Client: The target is a glutamate--tRNA ligase family protein from Bacilli: GGEPYTIRMRVPENVTYEFEDLVRGPVTFESKDIGDWVLVKANGIPTYNYAVVLDDHFMEISHVFRGEEHLSNTPKQMMIFDAFGWEYPRFGHMTLIIN

The starting nanobody, numbered sequentially, is: DVQLVESGGGLVQAGGSLRVSCAASGRPDVIVTTGWFRQAPGKEREFVAAIILLIDKTYYADSVKGRFTISRDSAKNTVYLQMNSLKPEDTAVYYCAAETDLAPRGPEPAEYYEYWGQGTQVTVSS

Co-folded model of the target and the binder:
């Protein structure tokens, strides 16, 4: 084919992404703080958030529990679910205890 | 860049069938979504159907559900709109449109699409 290319998520302006986290309670992110991001890399490989959403949807995952370092990935994943007309799973983000 | 060419339009009797095609060239590999729109004389352009090529998810306007089917042939870089049970109100110029980014909103708004074909005339006689 031609030159390498990426497939991007076009993030809408002035949208608030909200969800009720199973551990943390209400969480919000503003779309202006996220910006457009890469969905599929130039080598044709899906980026992390796209791969995770595909796996979760097709495995019919209803609940997602993960470390707090993944919290900011949630609005990107919600964008993918929205784009494909898929329901979100319930999310829970846990704090690791470091002594 | 992306170029789109529609074909397959023509005159058909009410109740008949017709298949229109949208052939993509230039960089068809970057297309994420292909949509069909139509515009009748004196009316605004309206959404007909779309397919998100990443997952083969299809969308249809209520007015065409059950009668029209959108499909694709990846080897030919072509998207089809099979139109069955045609009615005189389906008479319009049918436009193919393509978009290279994914967006959280659905594929129904015309402003979502960057690339457009020149259109093919479909006329349904009573």
């Amino acid at each position: 084919g031609g030159e390498p290319y990426t497939i991007r998520m076009r993030v809408p302006e002035n949208v608030t992404y909200e969800f009720e986290d199973l551990v943390r309670g209400p969480v919000t992110f503003e779309s202006k703080d996220i910006g457009d991001w890469v969905l599929v890399k130039a080598n044709g490989i899906p980026t992390y958030n796209y791969a995770v959403v595909l796996d979760d949807h097709f495995m019919e995952i209803s609940h997602v529990f993960r470390g707090e370092e993944h919290l900011s990935n949630t609005p990107k994943q919600m964008m993918i679910f929205d784009a494909f007309g898929w329901e979100y799973p319930r999310f829970g983000h846990m704090t690791l205890i470091i002594n | 860049d992306v170029q789109l060419v529609e074909s397959g339009g023509g005159l058909v009797q009410a109740g008949g069938s017709l298949r229109v095609s949208c052939a993509a060239s230039g960089r068809p590999d970057v297309i994420v979504t292909t949509g069909w729109f139509r515009q009748a004389p004196g009316k605004e352009r309206e959404f007909v159907a779309a397919i998100i090529l990443l997952i083969d998810k299809t969308y249809y306007a209520d007015s065409v559900k059950g009668r029209f089917t959108i499909s694709r042939d990846s080897a030919k870089n072509t998207v089809y709109l099979q139109m069955n049970s045609l009615k005189p109100e389906d008479t319009a110029v049918y436009y193919c449109a393509a978009e290279t980014d994914l967006a959280p909103r659905g594929p129904e708004p015309a402003e979502y699409y960057e690339y457009w074909g020149q259109g093919t005339q479909v006329t349904v006689s009573s």

Consultant: Every structure and outcome here is a computed prediction, untested by experiment.

Client: In the first trial, is the nanobody a worse binder after Leu54Ser?

Consultant: Yes, it is predicted to bind far worse. Leu54, in the CDR2 binding loop, lightly touches the target's Ile7, Leu39, Tyr50 and Phe84. With serine, no reliable pose emerges, so a small polar group probably suits this greasy patch poorly. The starting design remains the parent sequence.

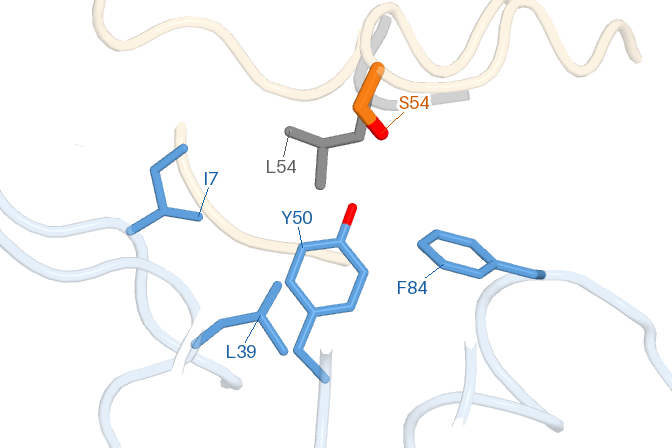
Leu54Ser on the parent's pose near target Ile7, Leu39, Tyr50 and Phe84, with the old side chain gray, the new orange and target residues blue. Each close-up shows one of several predicted models, with close polar atoms joined by dashes; only those that persist from model to model count as bonds in the text.

Client: Should Asp101Glu be avoided?

Consultant: No, it boosts predicted binding and is carried forward. In CDR3, aspartate rests against target Arg8, whereas glutamate lies along target Arg10 and forms a salt bridge. Its extra methylene probably supplies the reach, though it also sits near the target's like-charged Asp36.

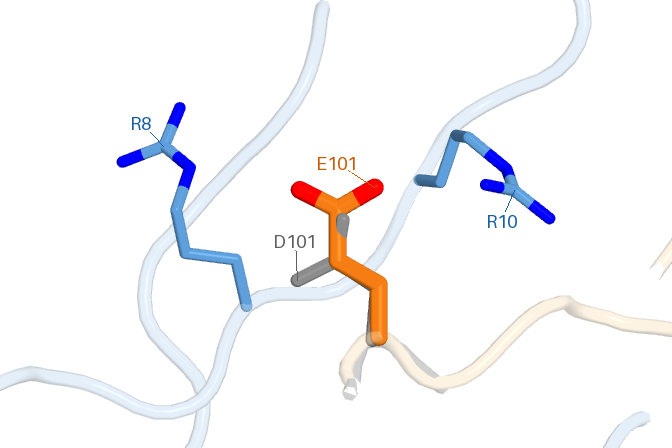
Asp101Glu beside target Arg8 and Arg10.

Client: Is Lys57Leu with Pro104Met an upgrade or a downgrade?

Consultant: A large predicted downgrade. In CDR3, Pro104 nestles against target Met9, Pro12 and Met79; methionine gives up Met9 and adds Val15, Tyr17 and a backbone hydrogen bond to Ala83. In CDR2, Leu57 meets target Phe84 more fully than lysine does. These contacts don't explain the drop.

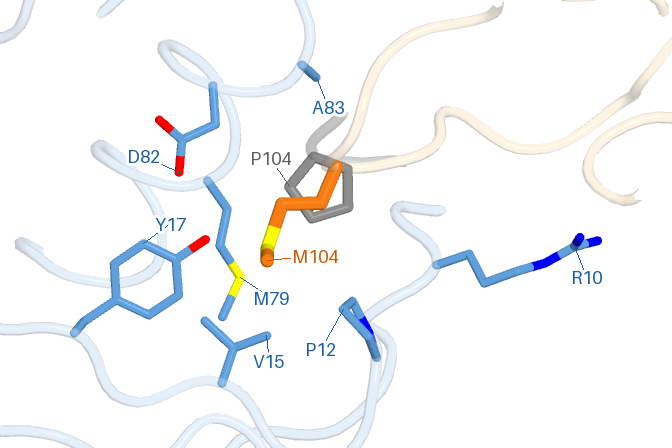
Pro104Met with target Pro12, Val15, Tyr17, Met79 and Ala83.

Client: Does Asp29Arg with Ile31Leu sacrifice binding strength?

Consultant: Yes, much predicted strength is sacrificed, and the pose becomes uncertain. In the parent's CDR1, Asp29 touches target Tyr5 and hydrogen-bonds to it through the backbone, while Ile31 has no stable contact. The charge reversal is a plausible cause, but it isn't isolated.

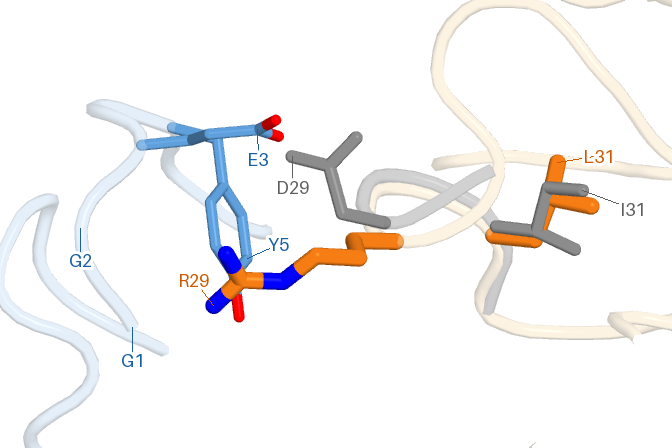
Asp29Arg and Ile31Leu near target Glu3 and Tyr5.

Client: Is binding worse than the parent's after Ile52Leu and Ile55Thr?

Consultant: Yes, far worse in the prediction, despite some new contacts elsewhere. Both CDR2 positions still meet target Phe84, but the smaller, more polar Thr55 loses target Trp86, and the binder's Asp29 loses its hydrogen bond. Poorer cover of those aromatic rings may contribute.

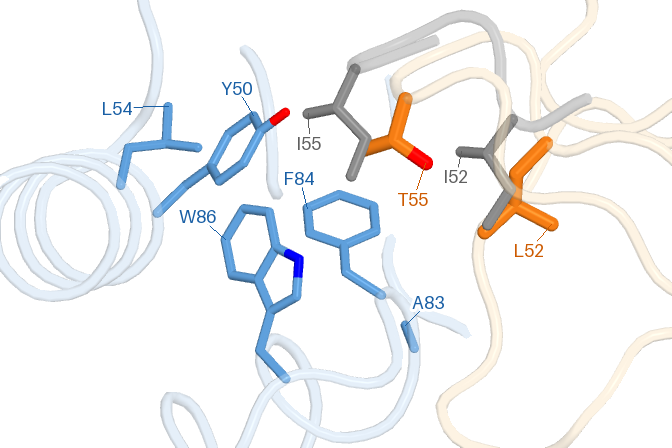
Ile52Leu and Ile55Thr beside target Phe84 and Trp86.

Client: Should Asp29Val with Val30Pro be avoided?

Consultant: No, the pair improves modelled binding and joins the parent sequence. Val29 keeps contact with target Tyr5 without the backbone hydrogen bond, and Pro30 reaches target Ile7 as well as Tyr5. Added nonpolar contact and a stiffer CDR1 may outweigh losing that bond and another from the binder's Arg27.

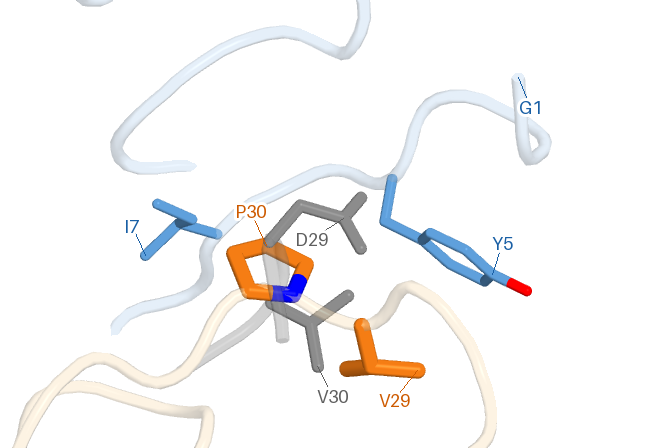
Asp29Val and Val30Pro with target Tyr5 and Ile7.

Client: Is combining Lys57Ser, Glu101Pro, Pro104Gly and Arg105Thr an upgrade or a downgrade?

Consultant: A steep computed downgrade, with no dependable pose. The changes remove Glu101's salt bridge to target Arg10, Pro104's nonpolar ring and Lys57's reach to target Phe84; Arg105 only grazes the target. Any of these losses could matter.

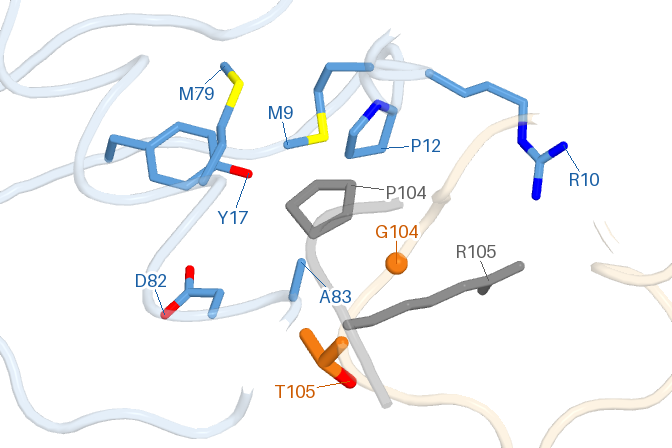
Pro104Gly and Arg105Thr on the parent's pose near target Met9, Pro12, Met79 and Asp82.

Client: Do Tyr59Val, Leu102Tyr, Pro104Trp and Arg105Lys together sacrifice strength?

Consultant: Yes, predicted strength falls sharply, and the binder cannot be placed with confidence. The parent's Leu102 fits among target Met9, Leu39, Ala83 and Phe84, with backbone hydrogen bonds to Arg8 and Arg10. Large rings at binder positions 102 and 104 may overcrowd this area, whereas Tyr59 and Arg105 have only glancing contacts to lose.

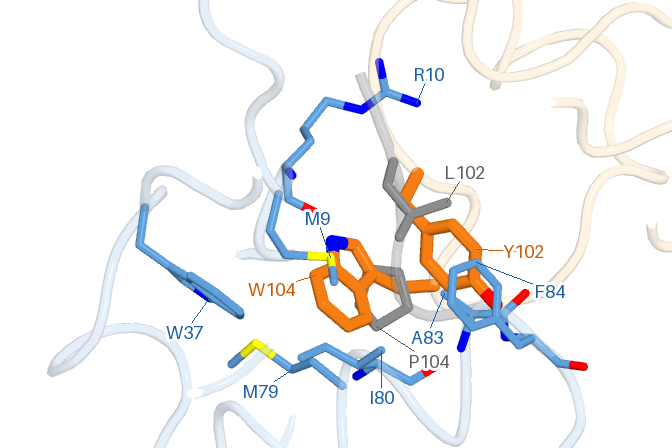
Leu102Tyr and Pro104Trp on the parent's pose near target Met9, Met79, Ala83 and Phe84.

Client: Is the nanobody a worse binder after Leu53Ser and Ala103Tyr?

Consultant: Yes, it is expected to bind worse. Position 53 has no steady contact either way. Tyr103 leans on target Arg10 and Pro12, where alanine only skims the surface, but the binder's Glu101 loses its salt bridge. That loss, or altered CDR2 shape, could be responsible.

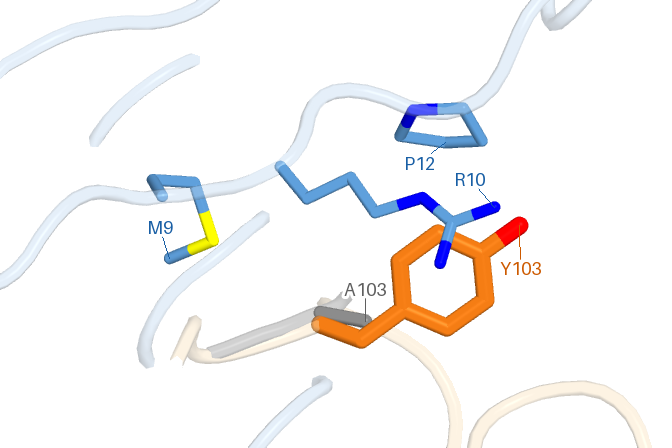
Ala103Tyr beside target Met9, Arg10 and Pro12.

Client: Should the set Glu99Gln, Ala103Tyr, Glu108Tyr and Tyr112Asp be avoided?

Consultant: No, predicted binding rises, and all four CDR3 changes enter the parent sequence. Tyr103 settles against target Arg10, while positions 99 and 112 give up their salt bridge and hydrogen bond to it; position 108 still has no steady contact. The binder's Tyr59 takes over from Lys57 on target Phe84, and Pro104 gains a backbone hydrogen bond with target Ala83. No single change can take the credit.

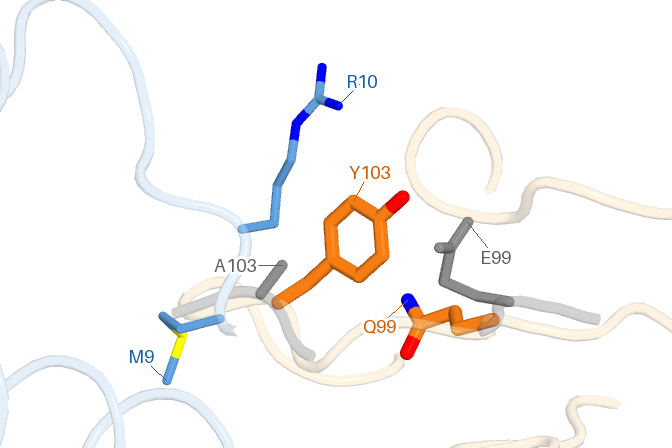
Ala103Tyr and Glu99Gln near target Met9 and Arg10.

Client: Is Leu54Val with Pro104Tyr an upgrade or a downgrade?

Consultant: A major downgrade, as modelled. Position 54 shifts from target Ile7 to Phe84, the binder's Val32 also leaves Ile7, and position 104 trades target Met9 for Val15. A looser hold on that target loop may be the reason.

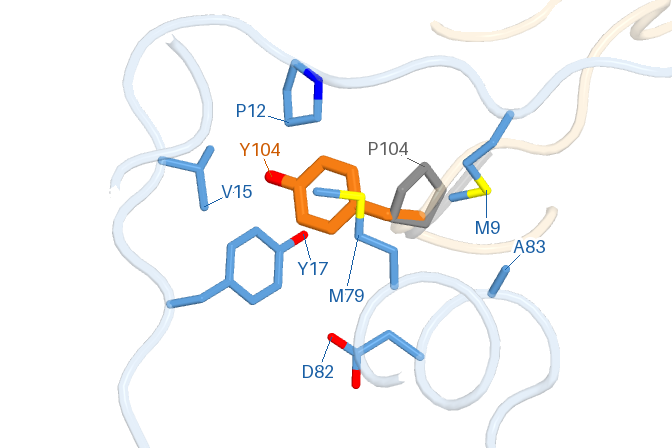
Pro104Tyr with target Met9, Pro12, Val15 and Met79.

Client: Do Pro28Asp, Leu54Phe, Leu102Val and Pro104Leu cost binding strength?

Consultant: Yes, the predicted cost is large. Phe54 gains nonpolar contacts and Asp28 has no lasting contact, but the shorter Val102 loses target Ala83 and Phe84. Leu104 adds target Tyr17 while dropping the bond to Ala83. Other binder residues leave target Ile7 and Trp86, suggesting a poorer overall fit.

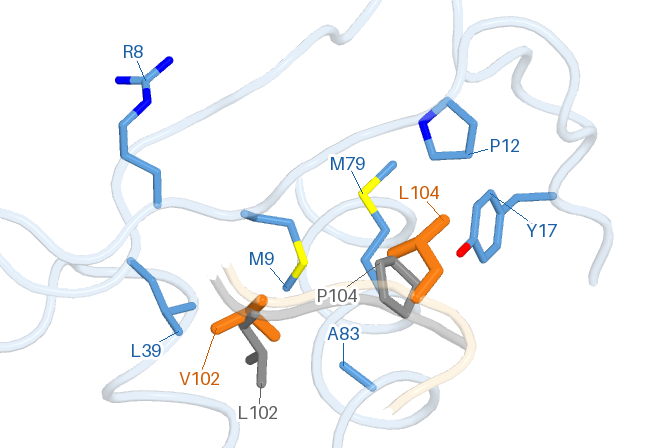
Leu102Val and Pro104Leu among target Met9, Tyr17, Leu39 and Ala83.

Client: Is binding worse after Pro28His and Pro30Arg?

Consultant: No, it is predicted to be about the same, so the parent sequence stays. Arg30 keeps proline's contacts with target Tyr5 and Ile7, perhaps through its hydrocarbon stem. His28 turns a faint touch into contact with target Gly2 and Tyr5, including a backbone hydrogen bond, without evident benefit.

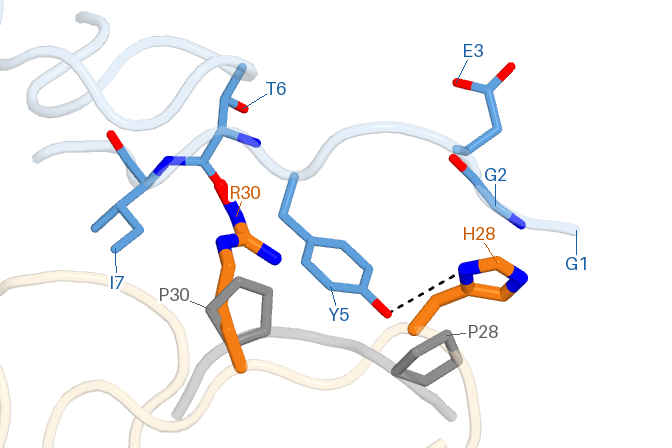
Pro28His and Pro30Arg near target Gly2, Tyr5 and Ile7.

Client: Should Glu101Gln with Pro104Arg be avoided?

Consultant: Yes, computed binding drops steeply, leaving no trustworthy pose. Glutamine lacks the charge for the salt bridge to target Arg10, and arginine brings bulk and charge to proline's nonpolar site. Either could be to blame.

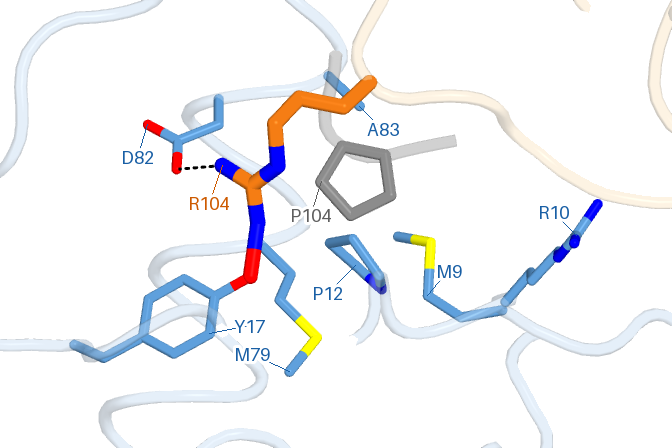
Pro104Arg with target Met9, Arg10, Pro12 and Met79.

Client: Are Pro28Thr, Ile52Asn, Glu101Asp and Tyr103Phe an upgrade or a downgrade?

Consultant: A severe predicted downgrade, with the pose unresolved. Asn52 puts a polar group where isoleucine meets target Phe84, and Asp101 undoes the earlier lengthening toward target Arg10. Both are plausible causes, though Phe103 also lacks tyrosine's hydroxyl and Thr28 replaces a peripheral proline.

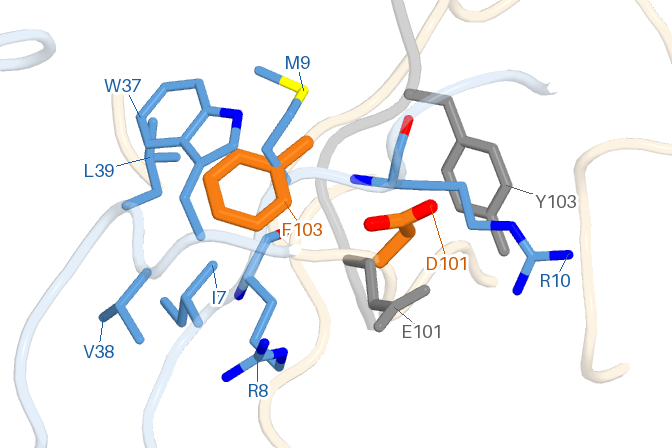
Glu101Asp and Tyr103Phe on the parent's pose near target Arg8, Met9 and Arg10.

Client: Does Pro28Lys with Tyr59Ala sacrifice strength?

Consultant: No, predicted strength is preserved, though neither change is kept. Lys28 gains a salt bridge to target Glu3, while Ala59 loses tyrosine's packing and hydrogen bond with target Phe84. The effects may cancel, or both may be small.

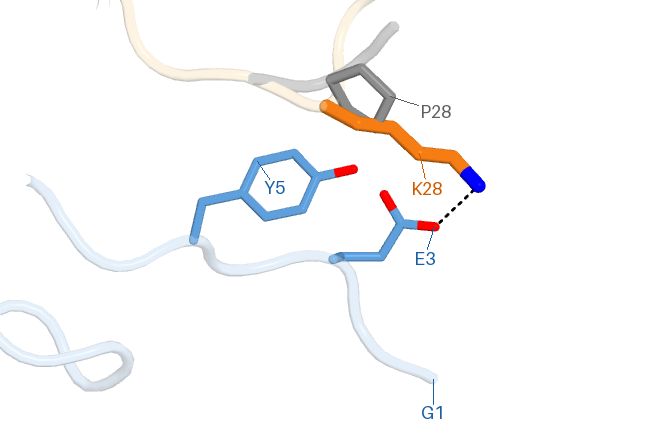
Pro28Lys beside target Glu3 and Tyr5.

Client: Is the nanobody a worse binder after Pro28Thr alone?

Consultant: No, modelled binding is about the same, and the parent sequence stands. Both residues merely brush target Tyr5. This suggests that the earlier trial containing Pro28Thr suffers from its other changes.

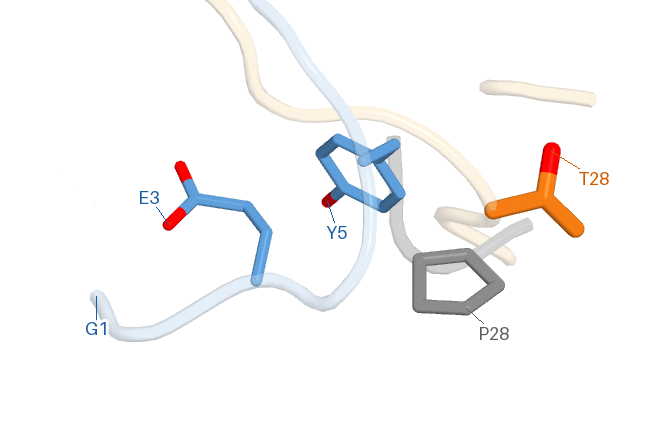
Pro28Thr near target Gly1, Glu3 and Tyr5.

Client: Should Leu54Ile be avoided?

Consultant: Not necessarily; it is predicted to be neutral, and leucine stays. Isoleucine rests on target Phe84 instead of Ile7. Set beside the serine result, this suggests that nonpolar bulk matters here more than exact branching.

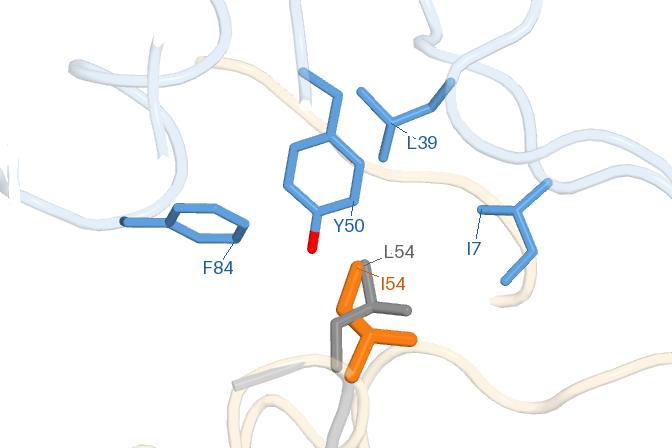
Leu54Ile among target Ile7, Leu39, Tyr50 and Phe84.

Client: Is Gly106Arg an upgrade or a downgrade?

Consultant: Neither; the prediction is a sideways move, and it isn't adopted. In CDR3, glycine grazes target Ala83, while arginine reaches target Gly85. The binder's Tyr59 gains hydrogen bonds, perhaps offset by Val32 leaving target Ile7 and Pro104 losing its backbone bond.

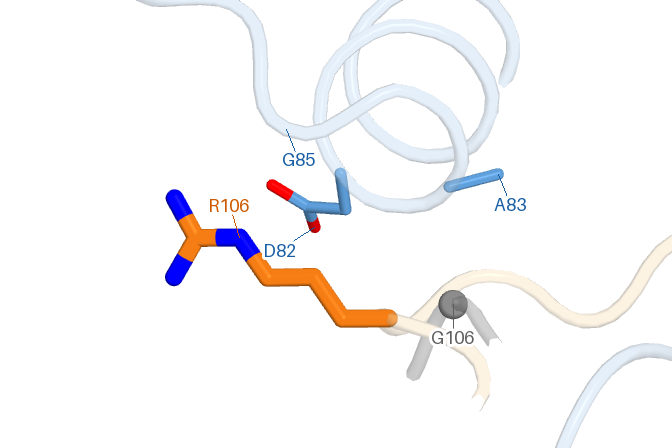
Gly106Arg with target Asp82, Ala83 and Gly85.

Client: Which design is best overall?

Consultant: The one carrying Asp29Val, Val30Pro, Glu99Gln, Asp101Glu, Ala103Tyr, Glu108Tyr and Tyr112Asp. It has a confidently modelled interface and is predicted to bind far better than the start: DVQLVESGGGLVQAGGSLRVSCAASGRPVPIVTTGWFRQAPGKEREFVAAIILLIDKTYYADSVKGRFTISRDSAKNTVYLQMNSLKPEDTAVYYCAAQTELYPRGPYPAEDYEYWGQGTQVTVSS

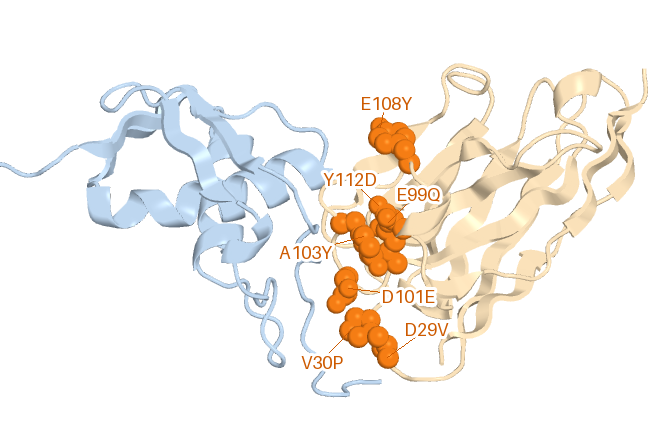
The final complex, with the target pale blue, the binder pale orange and side chains that differ from the start as orange spheres.

Client: What does this target want from a binder?

Consultant: The predictions favor a closely fitted nonpolar surface with a well-placed negative charge. In CDR3, that means glutamate at 101 for target Arg10, with Tyr103 alongside; leucine at 102, bonded to the target backbone and reaching Phe84; and proline at 104 against target Met9, Pro12 and Met79. They also favor aliphatic side chains at 52, 54 and 55 over target Ile7, Phe84 and Trp86, and Val29 with Pro30 against target Tyr5. Binder positions 28 and 106 appear tolerant.

They argue against polar residues in that CDR2 cluster, shortening or neutralizing Glu101, and replacing Leu102 or Pro104, although among these positions only 54 and 101 have evidence from single changes. Extra contacts alone do not ensure better predicted binding.